# Antibody side chains at the MbtH protein interface

Target, MbtH protein: MDDTEVKKVLVNDEEQYSLWPDYLTVPAGWKETGVSGSKDDCLAYVNEVWTDMRPRSLRVQMDGTQTA

Starting antibody Fv, numbered sequentially along each chain: VH: QVQLVQSGAEVKKPGSSVKVSCKASGGSFSDYGVGWVRQAPGQGLEWVGSVIPFLDVTNYARKFQGRVTITADKSSNIAYMELTSLRFEDTAVYYCARIDQPYSGGIPLLRLSAMDVWGQGTTVTVSS VL: QSALTQPPSASGSPGQSVTISCTGTYNDVGNFNYVSWYQQHAGKVPKLMIFEDSKRPSGVPDRFSGSKSGNTASLTVSGLQAEDEADYYCSSLQNFLGTWVFGGGTKLTVL

Predicted starting complex, target first:
């Protein structure tokens, strides 16, 4: 049953999220957020922080927010 | 080539229950979710609920909370929607639909996309 | 406010462009929740036309386009053809956990 397994929250450079089994090596292109625990705790965290579903690169393009 | 095939039409009395099945072929529920959407005669689309097996999450529209149960059997690739305490206004076509899951770098994202493949619909008629 | 507002009808002549609006709250549309659009011909099952605000599935003509500004999403059908006559529904994903709302639908008539 997956709901008893410890999960960790991963994030990529596009500020998108995934859940990963705590015991597995983090895949290339992904980083740990430092949040781990039950599936429900991880989902609650992601629900709080992932408020713009667009990939970061698209958001920057669409909003025209350039630092130059 | 995912296809969704639903169980046949049902005629039910008020106060009874109906259970509609939705069988997927060409993919598995470990890869996507299943949404349930109904359409009463001459009316628009109304979301009933969804099961997201890879998150182990089930959600229901508030209107149906307490009367609907949505389940999925991953081994058979069949999803079910059961609606109890049927009323005349529950007369509708009930669709199941595949909920796509986006990927990045081969890793499934938590955020869901849209209902991209639809079953043929199951007509449920509530009549005394 | 849980429903998305669409005009009940829209019309255009062959070759023209028609835009169908879908207006919600900031929490439905404006906070960049994904909006999708479905086409339904009379007596047929719905078909996904636009997902993730502006993307087209394979096989959907590029004369169908989606956009979003503020709390309003829009479906534009350019080069209008007779077969575009159908009902069109917008839908918004309310959270990553998989809850949805649909608009009331727009009947598109090709004159």
């Amino acid at each position: 049953m997956d709901d008893t397994e410890v999960k960790k929250v991963l994030v990529n450079d596009e500020e998108q999220y995934s859940l990963w089994p705590d015991y597995l090596t983090v895949p290339a292109g992904w980083k740990e957020t430092g949040v781990s625990g039950s599936k429900d705790d991880c989902l609650a965290y992601v629900n709080e922080v992932w408020t713009d579903m667009r990939p970061r690169s698209l958001r920057v393009q669409m909003d025209g927010t350039q630092t130059a | 080539q995912v296809q969704l095939v639903q169980s046949g039409a049902e005629v039910k009395k008020p106060g009874s229950s109906v259970k509609v099945s939705c069988k997927a072929s060409g993919g598995s529920f470990s890869d996507y979710g299943v949404g349930w959407v109904r359409q009463a005669p001459g009316q628009g689309l109304e979301w009933v609920g969804s099961v997201i097996p890879f998150l182990d999450v089930t959600n229901y529209a508030r209107k149906f909370q307490g009367r609907v149960t949505i389940t999925a059997d991953k081994s058979s690739n069949i999803a079910y929607m059961e609606l109890t305490s049927l009323r005349f206004e529950d007369t509708a076509v009930y669709y199941c639909a595949r909920i796509d899951q986006p990927y990045s770098g081969g890793i499934p994202l938590l955020r869901l996309s849209a209902m991209d493949v639809w079953g043929q619909g199951t007509t449920v008629t509530v009549s005394s | 406010q849980s429903a998305l507002t669409q005009p009940p009808s829209a019309s255009g002549s062959p070759g023209q462009s028609v835009t169908i609006s879908c207006t919600g709250t900031y929490n439905d549309v404006g906070n960049f929740n994904y909006v999708s659009w479905y086409q339904q011909h009379a007596g047929k099952v719905p078909k996904l036309m636009i997902f993730e605000d502006s993307k087209r599935p394979s096989g959907v003509p590029d004369r169908f386009s989606g956009s979003k500004s503020g709390n309003t999403a829009s479906l534009t059908v350019s080069g209008l053809q007779a077969e575009d006559e159908a009902d069109y529904y917008c839908s918004s994903l309310q959270n990553f956990l998989g809850t949805w709302v649909f608009g009331g639908g727009t009947k598109l008539t090709v004159l």

All structures and binding outcomes described here are computed predictions, not measurements.

## CDR-H3 and CDR-L1

The first trial combines heavy-chain I107P with light-chain F32Y and is predicted to be harmful. In the parent sequence, the best design so far, I107 rests against target W20, P27 and W30, while F32 meets target D52 and R54. The variant cannot be placed reliably on the target. Proline may distort CDR-H3, though the tyrosine could also be responsible.

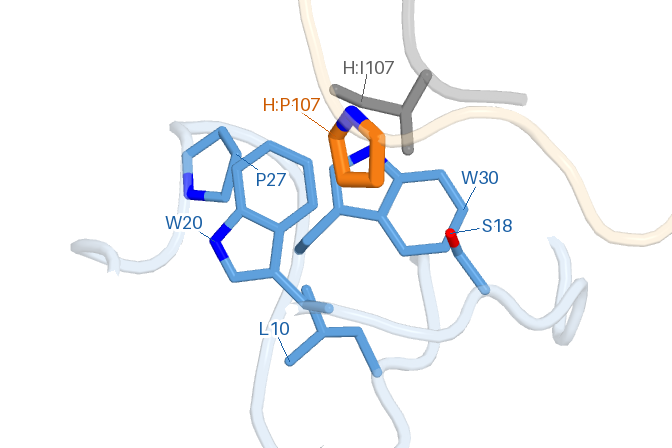
Heavy-chain I107P near target W20, P27 and W30, with the old side chain gray, the new one orange and target residues blue. Dashes in these pictures mark polar contacts in a single prediction; some don't hold up in repeat predictions, and the text doesn't count them.

With heavy-chain S104D and I107P plus light-chain N33S, the modelled interface deteriorates. Originally, S104 only grazes target N12, Q16 and W30, and N33 grazes target M53. No dependable binding mode emerges. The recurring proline is a suspect, but remains untested alone.

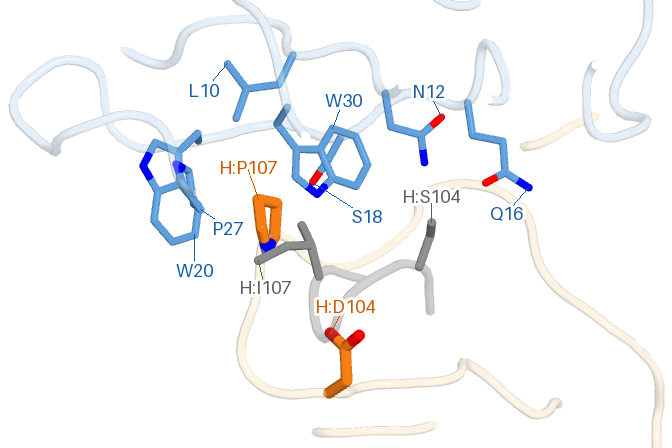
Heavy-chain I107P and S104D beside target N12, Q16, W20, P27 and W30.

Heavy-chain L110F is predicted to be damaging. The leucine nestles among target Y17, S18, L19, L43 and V46, and its backbone hydrogen-bonds to that of Y17. With phenylalanine, the arrangement becomes uncertain. Both side chains are hydrophobic, so shape probably matters: a rigid ring may not fit where a branched chain does.

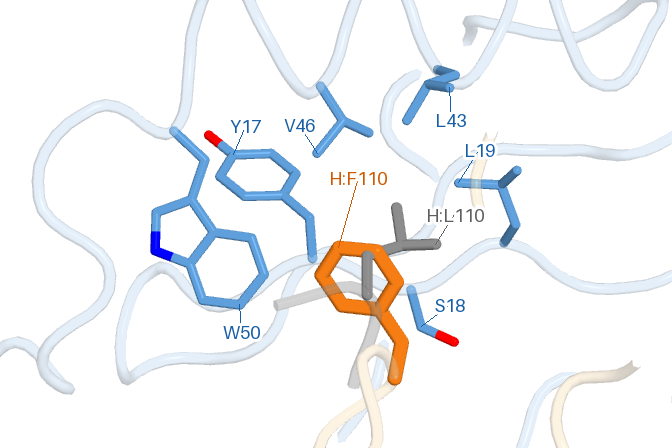
Heavy-chain L110F among target Y17, S18, L19, L43 and V46.

## Charges and nonpolar surfaces around CDR-H2 and CDR-H3

Heavy-chain D56N makes the antibody less likely to bind, by the model. This CDR-H2 aspartate lies against target K39, forming a salt bridge and a backbone hydrogen bond, but also sits near the negative target D3. Asparagine keeps the size and removes the charge, and the complex is no longer well defined. Attraction to K39 apparently outweighs repulsion from D3.

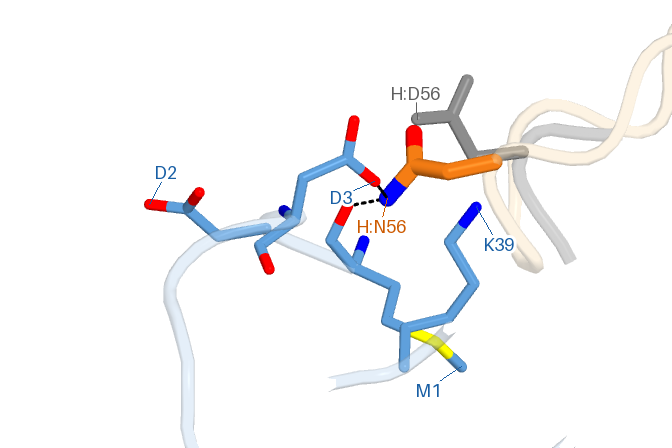
Heavy-chain D56N near target D3 and K39.

Together, heavy-chain S104D and L109W and light-chain F96R are predicted to be severely harmful. In the parent sequence, L109 contacts target Q16 and W30, and F96 in CDR-L3 covers target L43, V46 and N47. The variant finds no convincing orientation. Tryptophan may crowd its site, and arginine brings charge to a largely nonpolar patch, but their effects cannot be separated from the aspartate's.

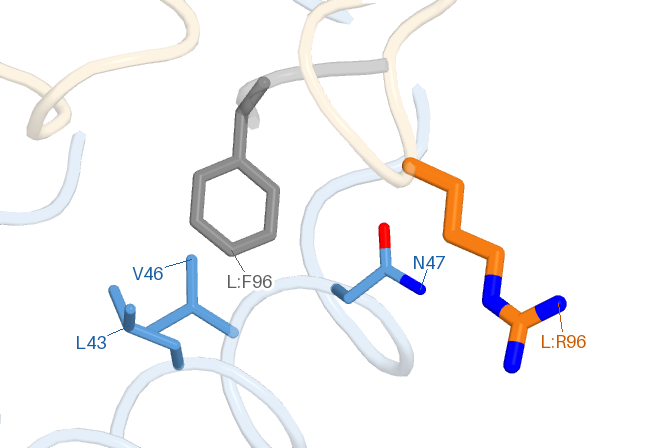
Light-chain F96R, overlaid on the parent complex, with target L43, V46 and N47.

After heavy-chain R111G alone, the modelled interface deteriorates sharply. The arginine lies along target W50 and M53 without a salt bridge, so its long side chain seems to serve as a packing surface. Glycine removes that surface and may loosen the loop, which could explain why no reliable complex is found.

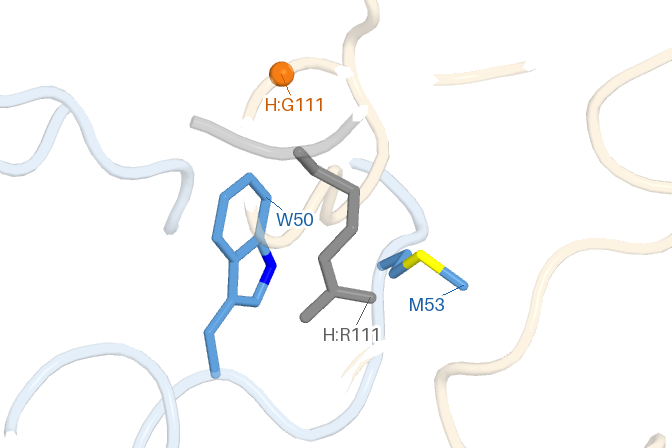
Heavy-chain R111G, superimposed on the parent complex, with target W50 and M53.

Pairing heavy-chain D56E with R111G is also predicted to be harmful, though less severely. Glutamate preserves the charge facing target K39 and lengthens its reach, but the side chain against target W50 and M53 is still missing. The placement remains too uncertain to explain the milder loss. The starting design is still the parent sequence.

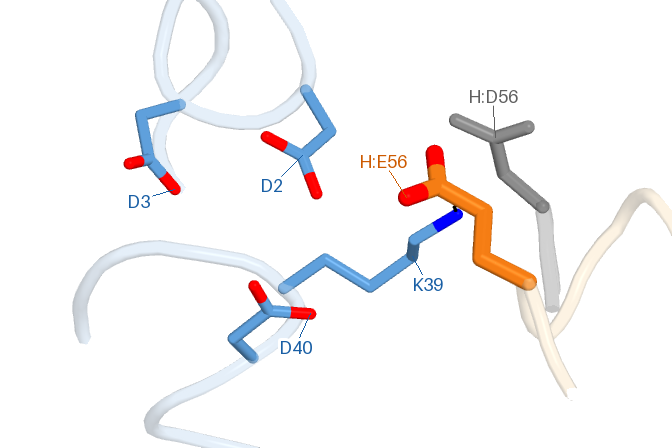
Heavy-chain D56E near target D2, D3, K39 and D40.

## Around target W30 and M53

The next trial, heavy-chain I107V with light-chain N33K, is predicted to be helpful. Valine keeps isoleucine's contacts with target W20, P27 and W30 using less bulk, while lysine only brushes target M53 and R54. Elsewhere, light-chain L93 gains contact with M53, heavy-chain D56 stops packing against target K39, and light-chain F32 loses contact with R54. These shifts do not clearly explain the gain, and both changes enter the parent sequence.

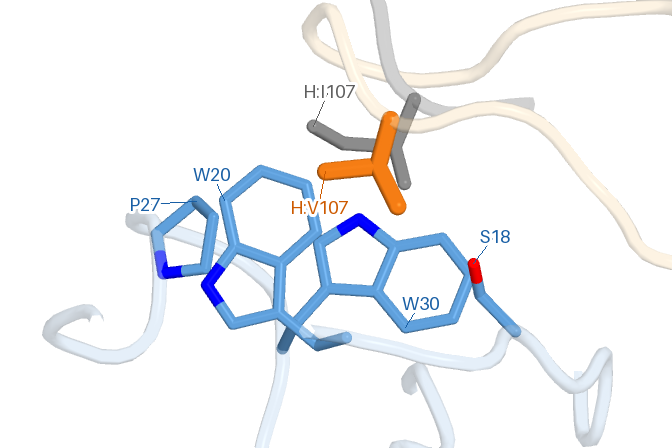
Heavy-chain I107V against target S18, W20, P27 and W30.

Heavy-chain S104Y is predicted to be advantageous. In the current parent sequence, the serine makes a backbone hydrogen bond to target W30. Tyrosine retains it and adds packing against target N12, E14 and W30. The broad ring probably covers surface that serine cannot reach, and the change is carried forward.

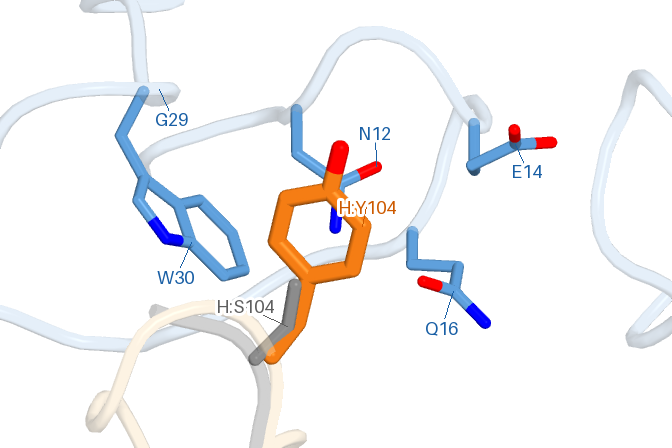
Heavy-chain S104Y beside target N12, E14, Q16 and W30.

With heavy-chain Y104Q and R111E, the design is far less likely to bind, by the model. Glutamine gives up the ring against target W30, while glutamate shortens the side chain facing target W50 and M53 and reverses its charge. Either could account for the lack of a trustworthy complex.

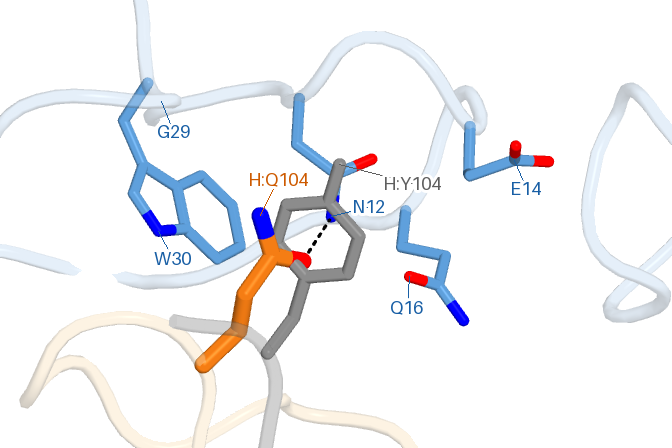
Heavy-chain Y104Q near target N12, E14, Q16 and W30.

Heavy-chain Y104N and V107L, combined with light-chain N95I, are predicted to be strongly damaging. The trial removes the tyrosine ring, alters the branching beside target W20, P27 and W30, and replaces an asparagine that only skims target N47 and M53. No clear binding mode remains. Poorer fit around W30 is plausible, although no change is isolated.

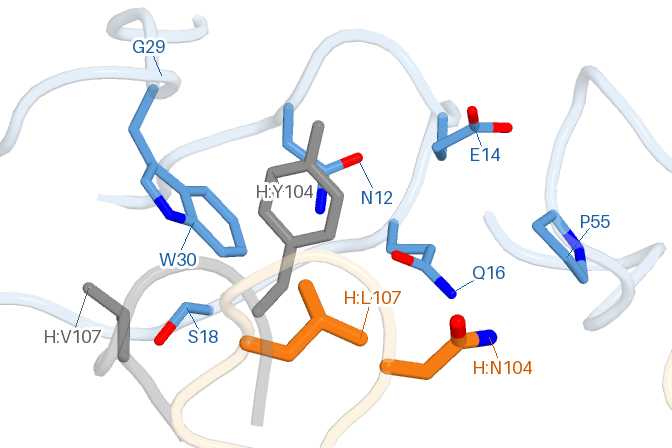
Heavy-chain V107L and Y104N, overlaid on the parent complex, near target N12, Q16, S18 and W30.

## CDR-L3 and the neighbouring loops

Light-chain K33N and L97I are predicted to be harmless, with essentially no net effect. Position 33 remains at the fringe of target M53, and isoleucine contacts target L43 as leucine does. Heavy-chain L55 loses its backbone hydrogen bond to target K39 and light-chain L93 leaves M53, while heavy-chain D56 moves away from the like-charged target D3. These shifts may offset one another, and the parent sequence is retained.

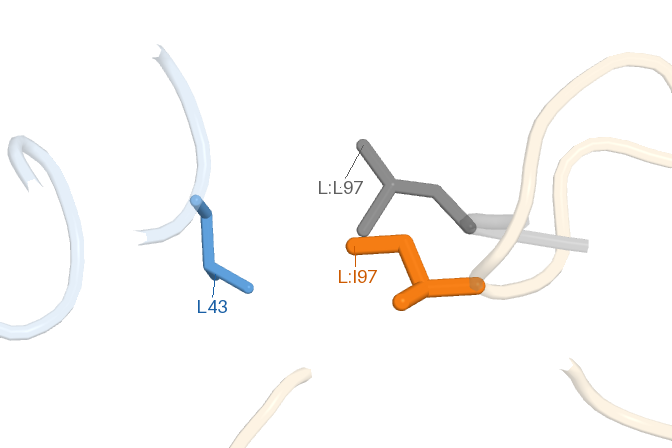
Light-chain L97I next to target L43.

When heavy-chain F54D joins light-chain K33N and F96I, the modelled interface improves. Position 54 has no persistent target contact with either residue, and N33 only grazes target T51 and M53. At position 96, isoleucine keeps the ring's contacts with target V46, N47 and W50 but releases L43, which heavy-chain V57 now meets. Heavy-chain L109 gains target W50, while heavy-chain Y104 loses target E14. The smaller side chain may let the loops settle differently, but credit belongs to the combination, which becomes the parent sequence.

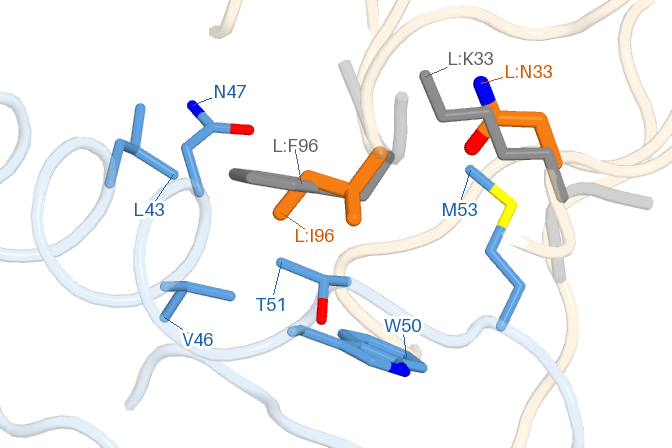
Light-chain F96I and K33N with target L43, V46, N47, W50, T51 and M53.

## The heavy-chain loops near target S18 and L19

Heavy-chain P108F, L110F and S113Q together are predicted to be very harmful. In the parent sequence, P108 makes a backbone hydrogen bond to target S18, L110 pairs with target Y17, and S113 has no lasting target contact. The model cannot settle on a placement for the variant. L110F is already unfavorable alone, and losing proline's rigidity may further disturb the backbone pairing.

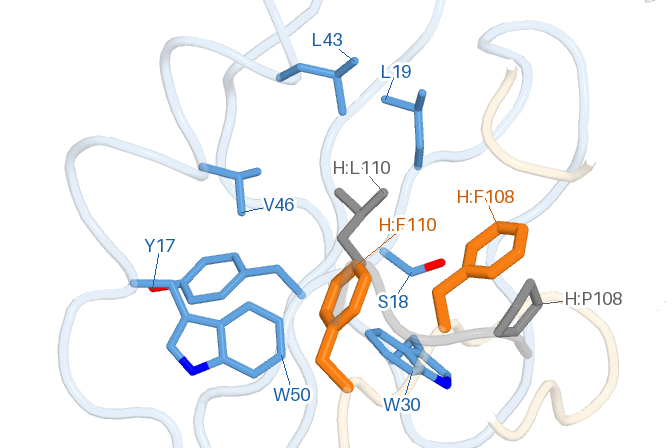
Heavy-chain L110F and P108F, superimposed on the parent complex, near target Y17, S18, L19, L43 and V46.

Heavy-chain L55F with Y103K makes the antibody more likely to bind, by the model. Leucine 55 only brushes target K39, whereas phenylalanine lies against target L19. Neither tyrosine nor lysine at 103 consistently touches the target. The new hydrophobic contact is the more visible explanation, though an indirect contribution from lysine is possible. Both changes are kept.

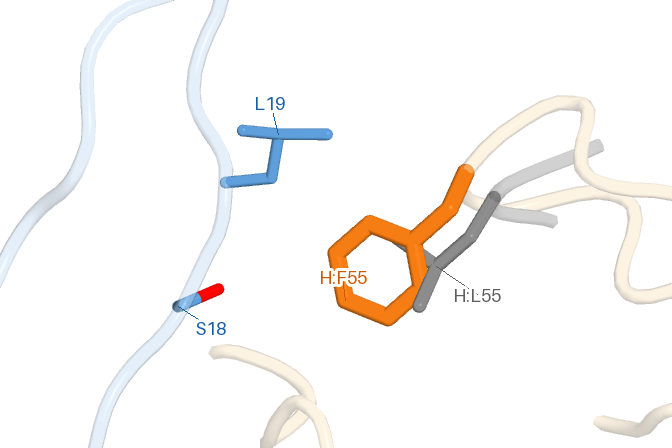
Heavy-chain L55F beside target S18 and L19.

## The whole interface

The best design overall carries heavy-chain F54D, L55F, Y103K, S104Y and I107V and light-chain F96I, with light-chain position 33 back to asparagine. Its interface is confidently modelled, and it is predicted to be far more likely to bind than the starting design.

Final sequence: VH: QVQLVQSGAEVKKPGSSVKVSCKASGGSFSDYGVGWVRQAPGQGLEWVGSVIPDFDVTNYARKFQGRVTITADKSSNIAYMELTSLRFEDTAVYYCARIDQPKYGGVPLLRLSAMDVWGQGTTVTVSS VL: QSALTQPPSASGSPGQSVTISCTGTYNDVGNFNYVSWYQQHAGKVPKLMIFEDSKRPSGVPDRFSGSKSGNTASLTVSGLQAEDEADYYCSSLQNILGTWVFGGGTKLTVL

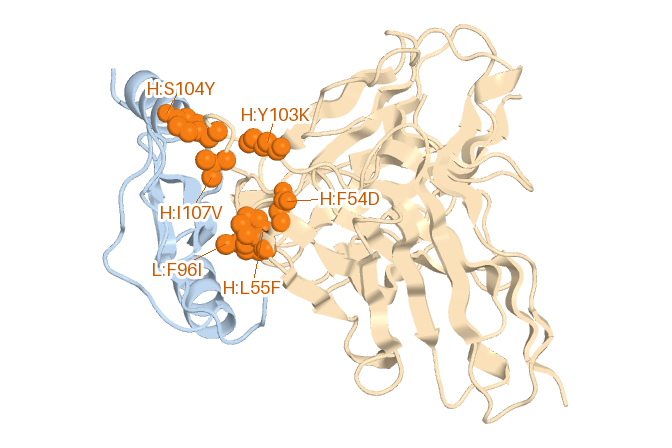
The final complex, with the target pale blue, the antibody pale orange and side chains that differ from the start as orange spheres.

The predictions favor an interface centred on heavy-chain CDR-H3. Leucine 110 fits against target L19, L43 and V46, while the backbone at 108 and 110 hydrogen-bonds to target S18 and Y17. The long R111 side chain covers target W50 and M53. Around target W30, the model favors an aromatic tyrosine at 104, accompanied by compact V107 and aliphatic L109.

Beside this core, the predictions favor a negative heavy-chain D56 facing target K39. Heavy-chain F55 on target L19, heavy-chain V57 on target L43 and light-chain I96 on target V46 and W50 extend the nonpolar contact, though none is tested alone.

The clearest changes to avoid, by the model, are heavy-chain L110F, R111G and D56N. Heavy-chain proline at 107, aspartate, asparagine or glutamine at 104, and light-chain arginine at 96 also warrant caution, although they appear only in combinations.